The starting design is an antibody Fv that sits against a mostly helical surface of its target, a globin from the Terrabacteria group. A computational model judges predicted interfaces, so every structure and outcome here is calculated rather than measured.

Target: MEQTLYDQVGGEPFFEKLVAAFYVAIEQDELLRPMYPEDLEDSKRTMVLFLSQYWGGPTTYMQERGHPRLRMRHAPFRITKMARDHWMIAMSSALESVRSELTVDQFEEMTAYFEMAAHQMRNV

Starting design: VH: EVQLVQSGAEVKKPGESLNISCKASGYSFANRYIAWVRQLPGKGLEWMGIIYPGDSDTRYSPSFQGQVTISADKSISTAYLQWRSLKASDSAVYYCARQSWITNIMDLWGRGTLVTVSS VL: QSVLTQPPSVSGAPGQRVTISCAGSSSNLGVSNNVYWYQQLPGTAPKLLIYGNDQRASGVPDRFSGSKSGTSASLAITGLQAEDEADYYCQSSDSSSISDAVFGTGTKVTVL

Predicted structure:
């Protein structure tokens, strides 16, 4: 039986590590930081849950997203081309920080997803 | 099968226009970047620029900005490299490659298009 | 255009080990930059050999290995075979200059 990518990379702890590294980069980016809330913990948790479910983990994100007060986002808003490029730089640094935990195919799959996601955020 | 199929060799004169193509198959063309790479006779590889076909977002190497146009038609899974006015110094092999935007990895290459510009 | 410096050529007899250096700077081959290696057989397009400094691409024999130290990287070929005669290019990634690839000057490997 073939495992999900979620199981293959070590489950939620992997995504917690990836997301933590991503938000370290966000905090250091002068263009992106103002676009996020002062307290980043809800943003981090939301992203961990979404990515976990996207790659075949628990459906916690969907259960919480059905709640009227909660919606999932890759970024807080639709963003300009410049802000998208900054977002990709932050994500690239996060992926590189966990590169040794991924096979070639896993790394390429995750990279392609985030590239597509970044383009879906651009509307201005 | 996953591949990039490039248009055939071209023999042109200085001042002529040219549009060479790179057709993708076997994967989602709109969601993966295409880069163009020049190789002058007997020389190494030079990155020219990149396009995301889904929204036509395009970036050029400073050395090639204004020298060529990179475009894509996602309805036929085809990327293009275009000159308005060729120079003899444009004689080269031109490759298209599928490139990661984040990492710069080029994991899939076309076979190249030989362009010869001579008077 | 920024470039990574490689020796123009290296050679070896069948079965021997050859290495190809790739020298850069802190801006294109620093601590946070990864190096990739491509093989270009005569008359063909380049093919990815090594990514992430030291990981082999799918289908690449284990006689090919990569490494990186400081602002230098190296490709080693052990058990050199006639079919390894090709041009080899290093390439860096730069997280601060997203999408812009930097190629090395290229090295011709000759099998004696």
């Amino acid at each position: 039986m073939e495992q999900t990518l979620y199981d293959q990379v070590g489950g939620e702890p992997f995504f917690e590590k990836l997301v933590a590294a991503f938000y370290v980069a966000i905090e250091q980016d002068e263009l992106l930081r103002p676009m996020y809330p002062e307290d980043l913990e809800d943003s981090k948790r939301t992203m961990v849950l979404f990515l976990s479910q996207y790659w075949g983990g628990p459906t916690t994100y969907m259960q919480e997203r059905g709640h009227p007060r909660l919606r999932m986002r890759h970024a807080p808003f639709r963003i300009t081309k410049m802000a998208r490029d900054h977002w990709m730089i932050a994500m690239s640094s996060a992926l590189e920080s966990v590169r040794s935990e991924l096979t070639v195919d896993q790394f390429e799959e995750m990279t392609a997803y985030f590239e597509m996601a970044a383009h879906q955020m651009r509307n201005v | 099968e996953v591949q990039l199929v490039q248009s055939g060799a071209e023999v042109k004169k200085p001042g002529e226009s040219l549009n060479i193509s790179c057709k993708a198959s076997g994967y989602s063309f709109a969601n993966r970047y295409i880069a163009w790479v020049r190789q002058l006779p007997g020389k190494g590889l030079e990155w020219m620029g990149i396009i995301y076909p889904g929204d036509s977002d395009t970036r050029y190497s400073p050395s090639f900005q204004g020298q060529v146009t990179i475009s894509a038609d996602k309805s036929i899974s085809t990327a293009y490299l275009q000159w308005r006015s060729l120079k003899a110094s444009d004689s080269a092999v031109y490759y298209c490659a599928r490139q990661s935007w984040i990492t710069n990895i080029m994991d899939l290459w076309g076979r190249g298009t030989l362009v010869t510009v001579s008077s | 255009q920024s470039v990574l410096t490689q020796p123009p050529s290296v050679s070896g007899a069948p079965g021997q080990r050859v290495t190809i250096s790739c020298a850069g700077s802190s801006s294109n081959l620093g601590v946070s930059n990864n190096v990739y290696w491509y093989q270009q057989l005569p008359g063909t397009a380049p093919k990815l050999l090594i990514y992430g400094n030291d990981q082999r691409a799918s289908g690449v024999p284990d006689r090919f290995s990569g490494s990186k130290s400081g602002t230098s990287a190296s490709l080693a070929i052990t058990g050199l075979q006639a079919e390894d005669e090709a041009d080899y290019y290093c390439q860096s990634s730069d997280s601060s200059s997203i999408s812009d690839a930097v190629f090395g000057t290229g090295t011709k490997v000759t099998v004696l």

Numbering is sequential along each chain. Antibody residues are marked HC (heavy chain) or LC (light chain), and unmarked residues belong to the target. HC CDR-H3 lies against Met88, Ser92, Phe107, Thr111 and Glu115. To one side, CDR-H1 and CDR-H2 surround His119, and to the other the LC reaches Ile89, Glu96, Arg99 and Val104. Each round is compared with the baseline, the best design so far.

Round 1 changes LC Ser96 to Lys in CDR-L3, and predicted binding is stronger. The serine has no steady contact, and the lysine only grazes Ile89, while nearby LC Ile98 gains packing on Asp85. These modest differences do not clearly explain the gain. The variant becomes the baseline.

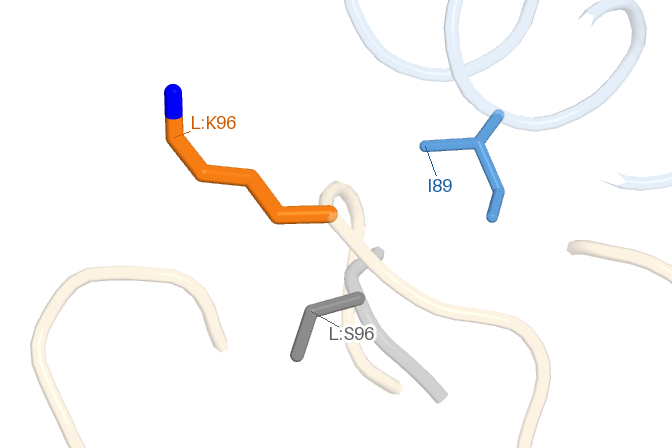
LC Ser96 to Lys beside Ile89, with the old side chain gray, the new one orange and target residues blue. In every panel, a dashed line is a polar contact in that particular model; the discussion ignores those that don't recur across predictions.

Round 2 changes LC Ser95 to Ile and LC Ile98 to Leu, a pair predicted to be advantageous. LC Ile95 keeps the packing on Glu96 and adds a backbone hydrogen bond to Ser92. LC Leu98 rests on Met88 as well as Asp85 and Ile89. CDR-L3 may now fit this partly nonpolar helix face more closely, though neither change can be credited alone. Both are kept.

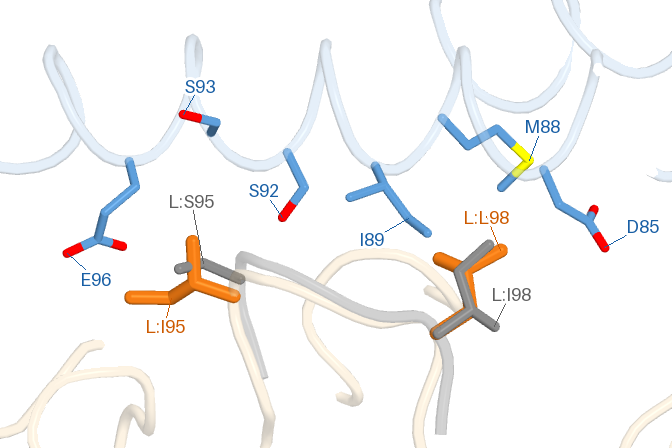
LC Ser95 to Ile and LC Ile98 to Leu near Asp85, Met88, Ile89, Ser92 and Glu96.

In round 3, HC Asp55 to Lys with LC Ser97 to Thr is predicted to be severely damaging. The aspartate packs against His119 and hydrogen-bonds to it, whereas the serine only brushes Ile89. The variant cannot be placed reliably on the target, so its contacts are unknown. Reversing a charge near a basic patch is a plausible cause, and the baseline stands.

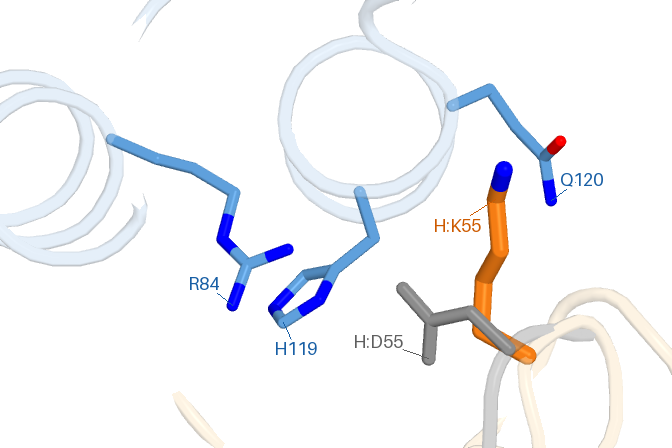
HC Asp55 to Lys near Arg84, His119 and Gln120.

Round 4 changes HC Thr103 to Val and HC Asp107 to Arg in CDR-H3, giving a better predicted binder. The aspartate sits close to the like charge of Glu108. The arginine forms salt bridges with Asp105 and Glu108 and packs on Val104. The valine, a nonpolar counterpart of threonine, retains Phe107 and adds Thr111. Replacing repulsion with attraction probably helps, although the changes are not tested separately. Both enter the baseline.

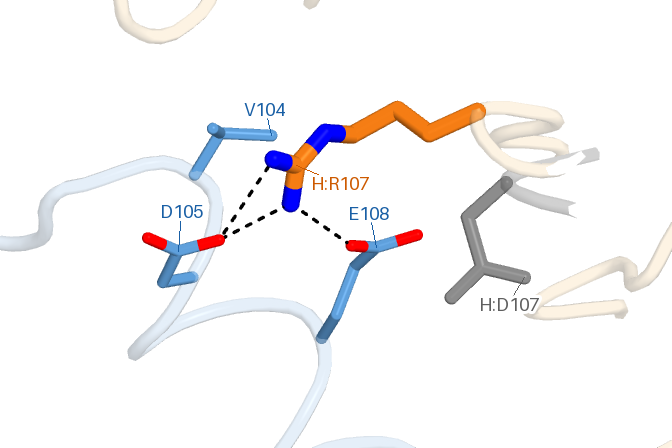
HC Asp107 to Arg beside Val104, Asp105 and Glu108.

Round 5 changes LC Gly52 to Asp in CDR-L2 and is predicted to weaken binding greatly. A backbone hydrogen bond to Arg99 gives way to a salt bridge with the same residue. Elsewhere, HC Asn31 loses Met116, HC Ile102 loses its bond to Ser92, and HC Ile105 loses Phe107. A side chain here may crowd the interface enough to shift the whole Fv. The glycine stays.

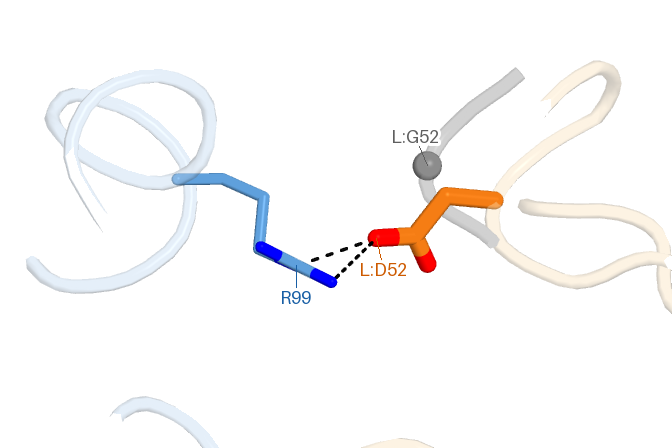
LC Gly52 to Asp next to Arg99.

In round 6, HC Asn31 to Glu and HC Asp57 to Tyr together make a poorer predicted binder. Either residue at HC position 31 packs on Met116. The tyrosine still touches His119 but cannot make the aspartate's salt bridges to Lys81 and Arg84, and HC Arg59 loses its bridge to Asp85. The missing charge pairs are the likelier cause, and neither change is kept.

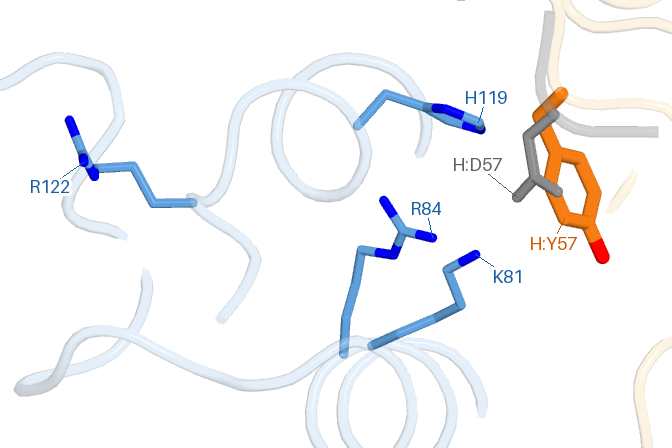
HC Asp57 to Tyr among Lys81, Arg84, His119 and Arg122.

Round 7 combines HC Arg32 to His with HC Ser100 to Ala, and predicted binding is weaker. The arginine packs on Ala112, which the shorter histidine scarcely reaches. The alanine keeps faint contact with Thr111 and Glu115 but not Glu108. Removing a positive charge and a hydroxyl near this acidic stretch may outweigh the new packing of HC Ile102 on Met91. The baseline holds.

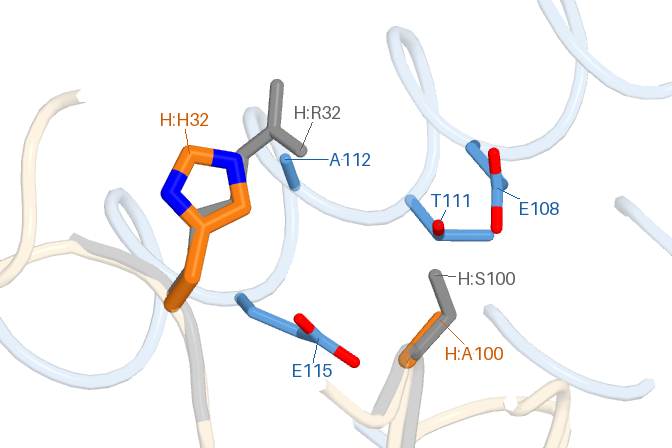
HC Arg32 to His and HC Ser100 to Ala near Glu108, Thr111, Ala112 and Glu115.

Round 8 changes LC Ser32 to Arg and LC Gln55 to Glu, which together are predicted to be neutral. LC position 32 makes no lasting contact in either form. The glutamine hydrogen-bonds to Arg99 and to the backbone at Arg99 and Leu102, while the glutamate merely packs on Arg99 and Ser100. LC Asp54 also loses its salt bridge to Arg99. The contacts do not explain why these losses are tolerated, and the pair is not adopted.

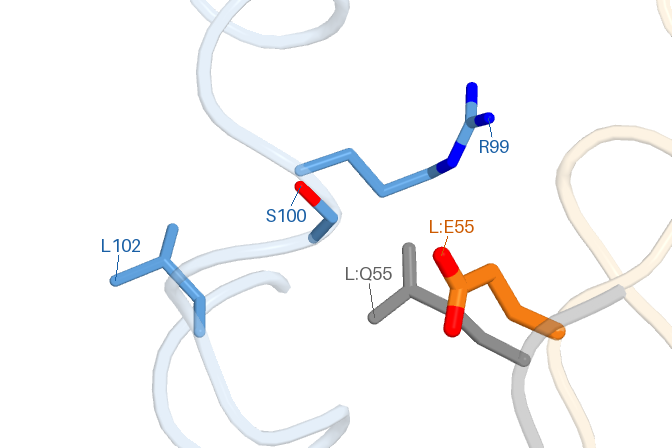
LC Gln55 to Glu beside Arg99, Ser100 and Leu102.

Round 9, HC Asn31 to Leu with HC Asp55 to Gln, is predicted to be deleterious. The leucine packs on Met116 as the asparagine does. The glutamine still hydrogen-bonds to His119, now through the target backbone too, but lacks the salt bridge that the baseline aspartate makes with Arg122. HC Arg59 again loses Asp85. As in round 3, the negative charge may be what matters, and both changes are dropped.

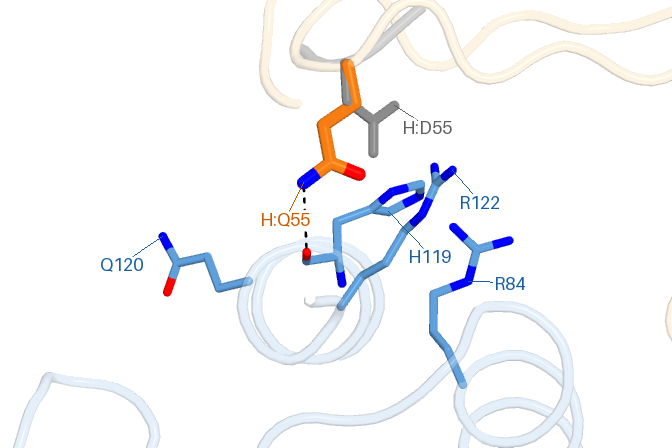
HC Asp55 to Gln near Arg84, His119, Gln120 and Arg122.

Round 10 changes HC Ile102 to Met and LC Lys96 back to Ser, leaving predicted binding about the same. The flexible methionine keeps the isoleucine's packing and its backbone hydrogen bonds to Ser92 and Glu115, and extends to Met91 and Phe114. The serine gives up the light touch on Ile89, and LC Leu98 loses Asp85 and Met88. A gain and a loss may cancel, so neither change is shown to be neutral alone. The baseline is retained.

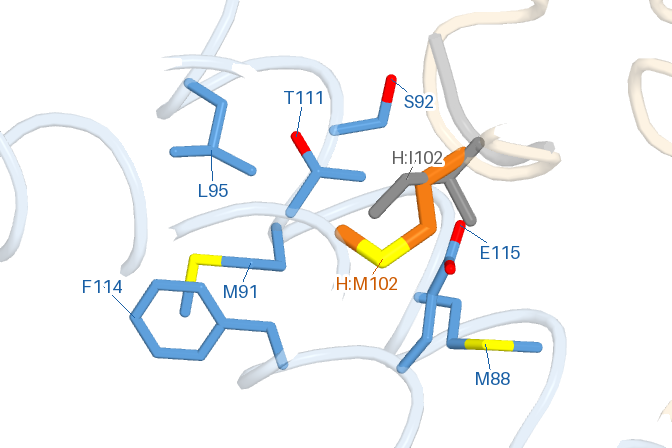
HC Ile102 to Met among Met88, Met91, Ser92, Thr111, Phe114 and Glu115.

In round 11, HC Tyr33 to Arg and LC Tyr51 to Val yield a far poorer predicted binder. HC Tyr33 packs on Glu115 and His119 and hydrogen-bonds to the latter, but the arginine finds no stable partner. LC Tyr51, a framework residue, covers Arg99, Val104 and Phe107 and bonds to the backbone at Leu102 and Val104. Valine keeps only the packing on Val104. Either loss could be costly, and both tyrosines remain.

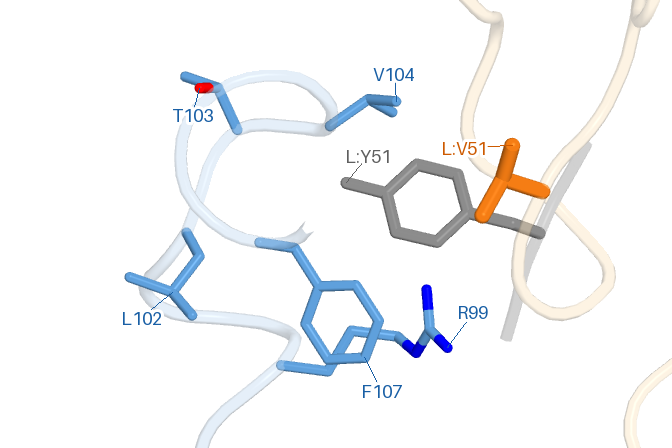
LC Tyr51 to Val near Arg99, Leu102, Val104 and Phe107.

Round 12 pairs HC Ile102 to Phe with LC Gly52 to Thr, and predicted binding is much weaker. The phenylalanine reaches Met91, Leu95 and Phe114 but forfeits the backbone hydrogen bonds to Ser92 and Glu115. The threonine packs on Arg99 without the glycine's backbone bond. The rigid ring may be too bulky, though round 5 suggests that replacing the glycine could suffice. Neither is carried forward.

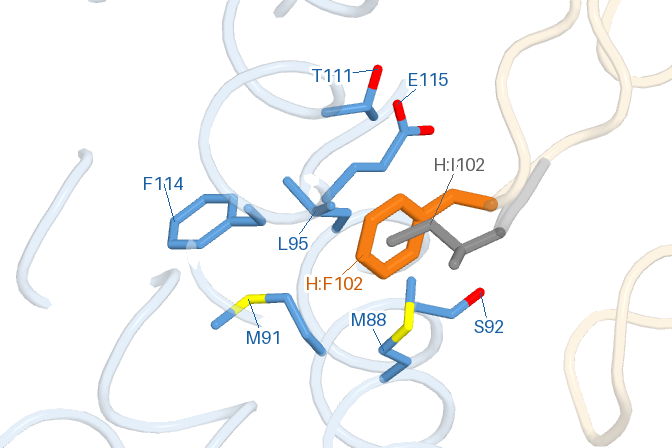
HC Ile102 to Phe among Met88, Met91, Ser92, Leu95, Phe114 and Glu115.

Round 13 changes LC Tyr51 to His and LC Gly52 to Asn, a combination predicted to be highly damaging. The histidine hydrogen-bonds to Arg99 and touches Val104, but loses Phe107 and the bonds to the target backbone. The asparagine only packs on Arg99, and LC Asp54 loses its salt bridge there. New hydrogen bonds elsewhere apparently cannot replace the original close fit, so the baseline stays.

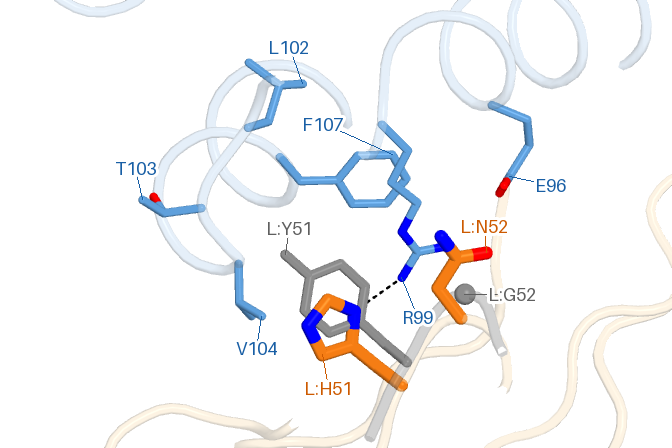
LC Tyr51 to His and LC Gly52 to Asn near Arg99, Leu102, Val104 and Phe107.

Round 14 makes the change LC Gln55 to Glu alone, which is predicted to weaken binding. Glutamate forms a salt bridge with Arg99 but gives up the backbone hydrogen bonds at Arg99 and Leu102, probably in part because it lacks glutamine's amide donor. LC Arg32 may have offset this cost in round 8, though no contact shows how. The glutamine is kept.

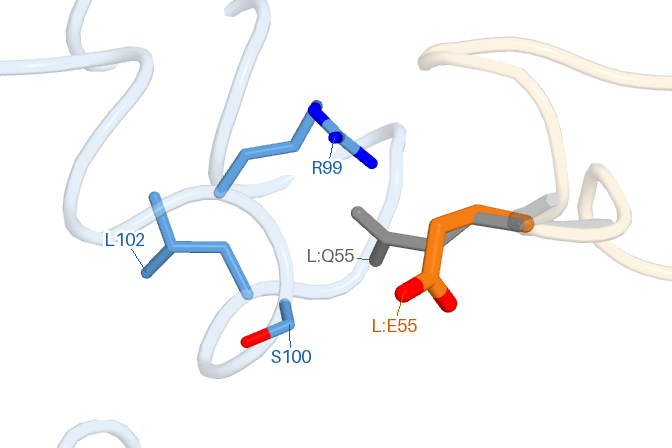
LC Gln55 to Glu near Arg99, Ser100 and Leu102.

The best design is therefore the baseline from round 4, carrying LC Ile95, LC Lys96, LC Leu98, HC Val103 and HC Arg107. Its interface is modelled with confidence, and its predicted binding is much stronger than that of the starting design.

Final design: VH: EVQLVQSGAEVKKPGESLNISCKASGYSFANRYIAWVRQLPGKGLEWMGIIYPGDSDTRYSPSFQGQVTISADKSISTAYLQWRSLKASDSAVYYCARQSWIVNIMRLWGRGTLVTVSS VL: QSVLTQPPSVSGAPGQRVTISCAGSSSNLGVSNNVYWYQQLPGTAPKLLIYGNDQRASGVPDRFSGSKSGTSASLAITGLQAEDEADYYCQSSDIKSLSDAVFGTGTKVTVL

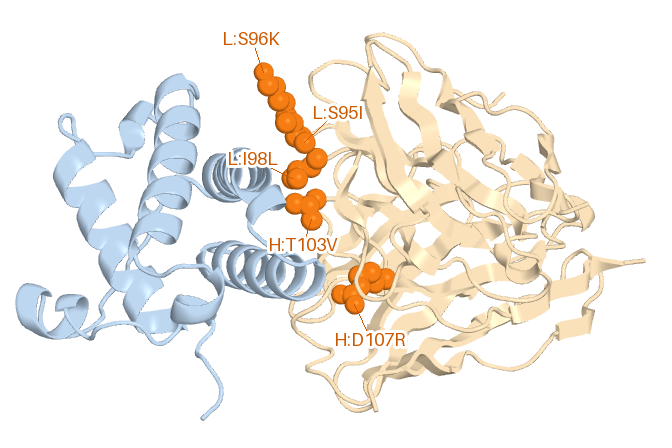
The final complex, with the target pale blue, the binder pale orange and side chains that differ from the start as orange spheres.

For this target, the predictions favor a nonpolar center flanked by matched charges. Aliphatic side chains at HC positions 102 and 103 and LC position 98 cover Met88, Ile89, Phe107 and Thr111. Arginine at HC position 107 suits acidic Asp105 and Glu108, while aspartates at HC positions 55 and 57 suit Lys81, Arg84 and Arg122. HC Tyr33 and LC Tyr51 supply both a ring and a hydrogen bond, at His119 and around Val104 respectively. Near Arg99, the predictions favor glycine at LC position 52 and an amide at LC position 55. They disfavor removing those aspartates or tyrosines, adding a side chain at the glycine, and trading backbone hydrogen bonds for a new salt bridge or extra bulk.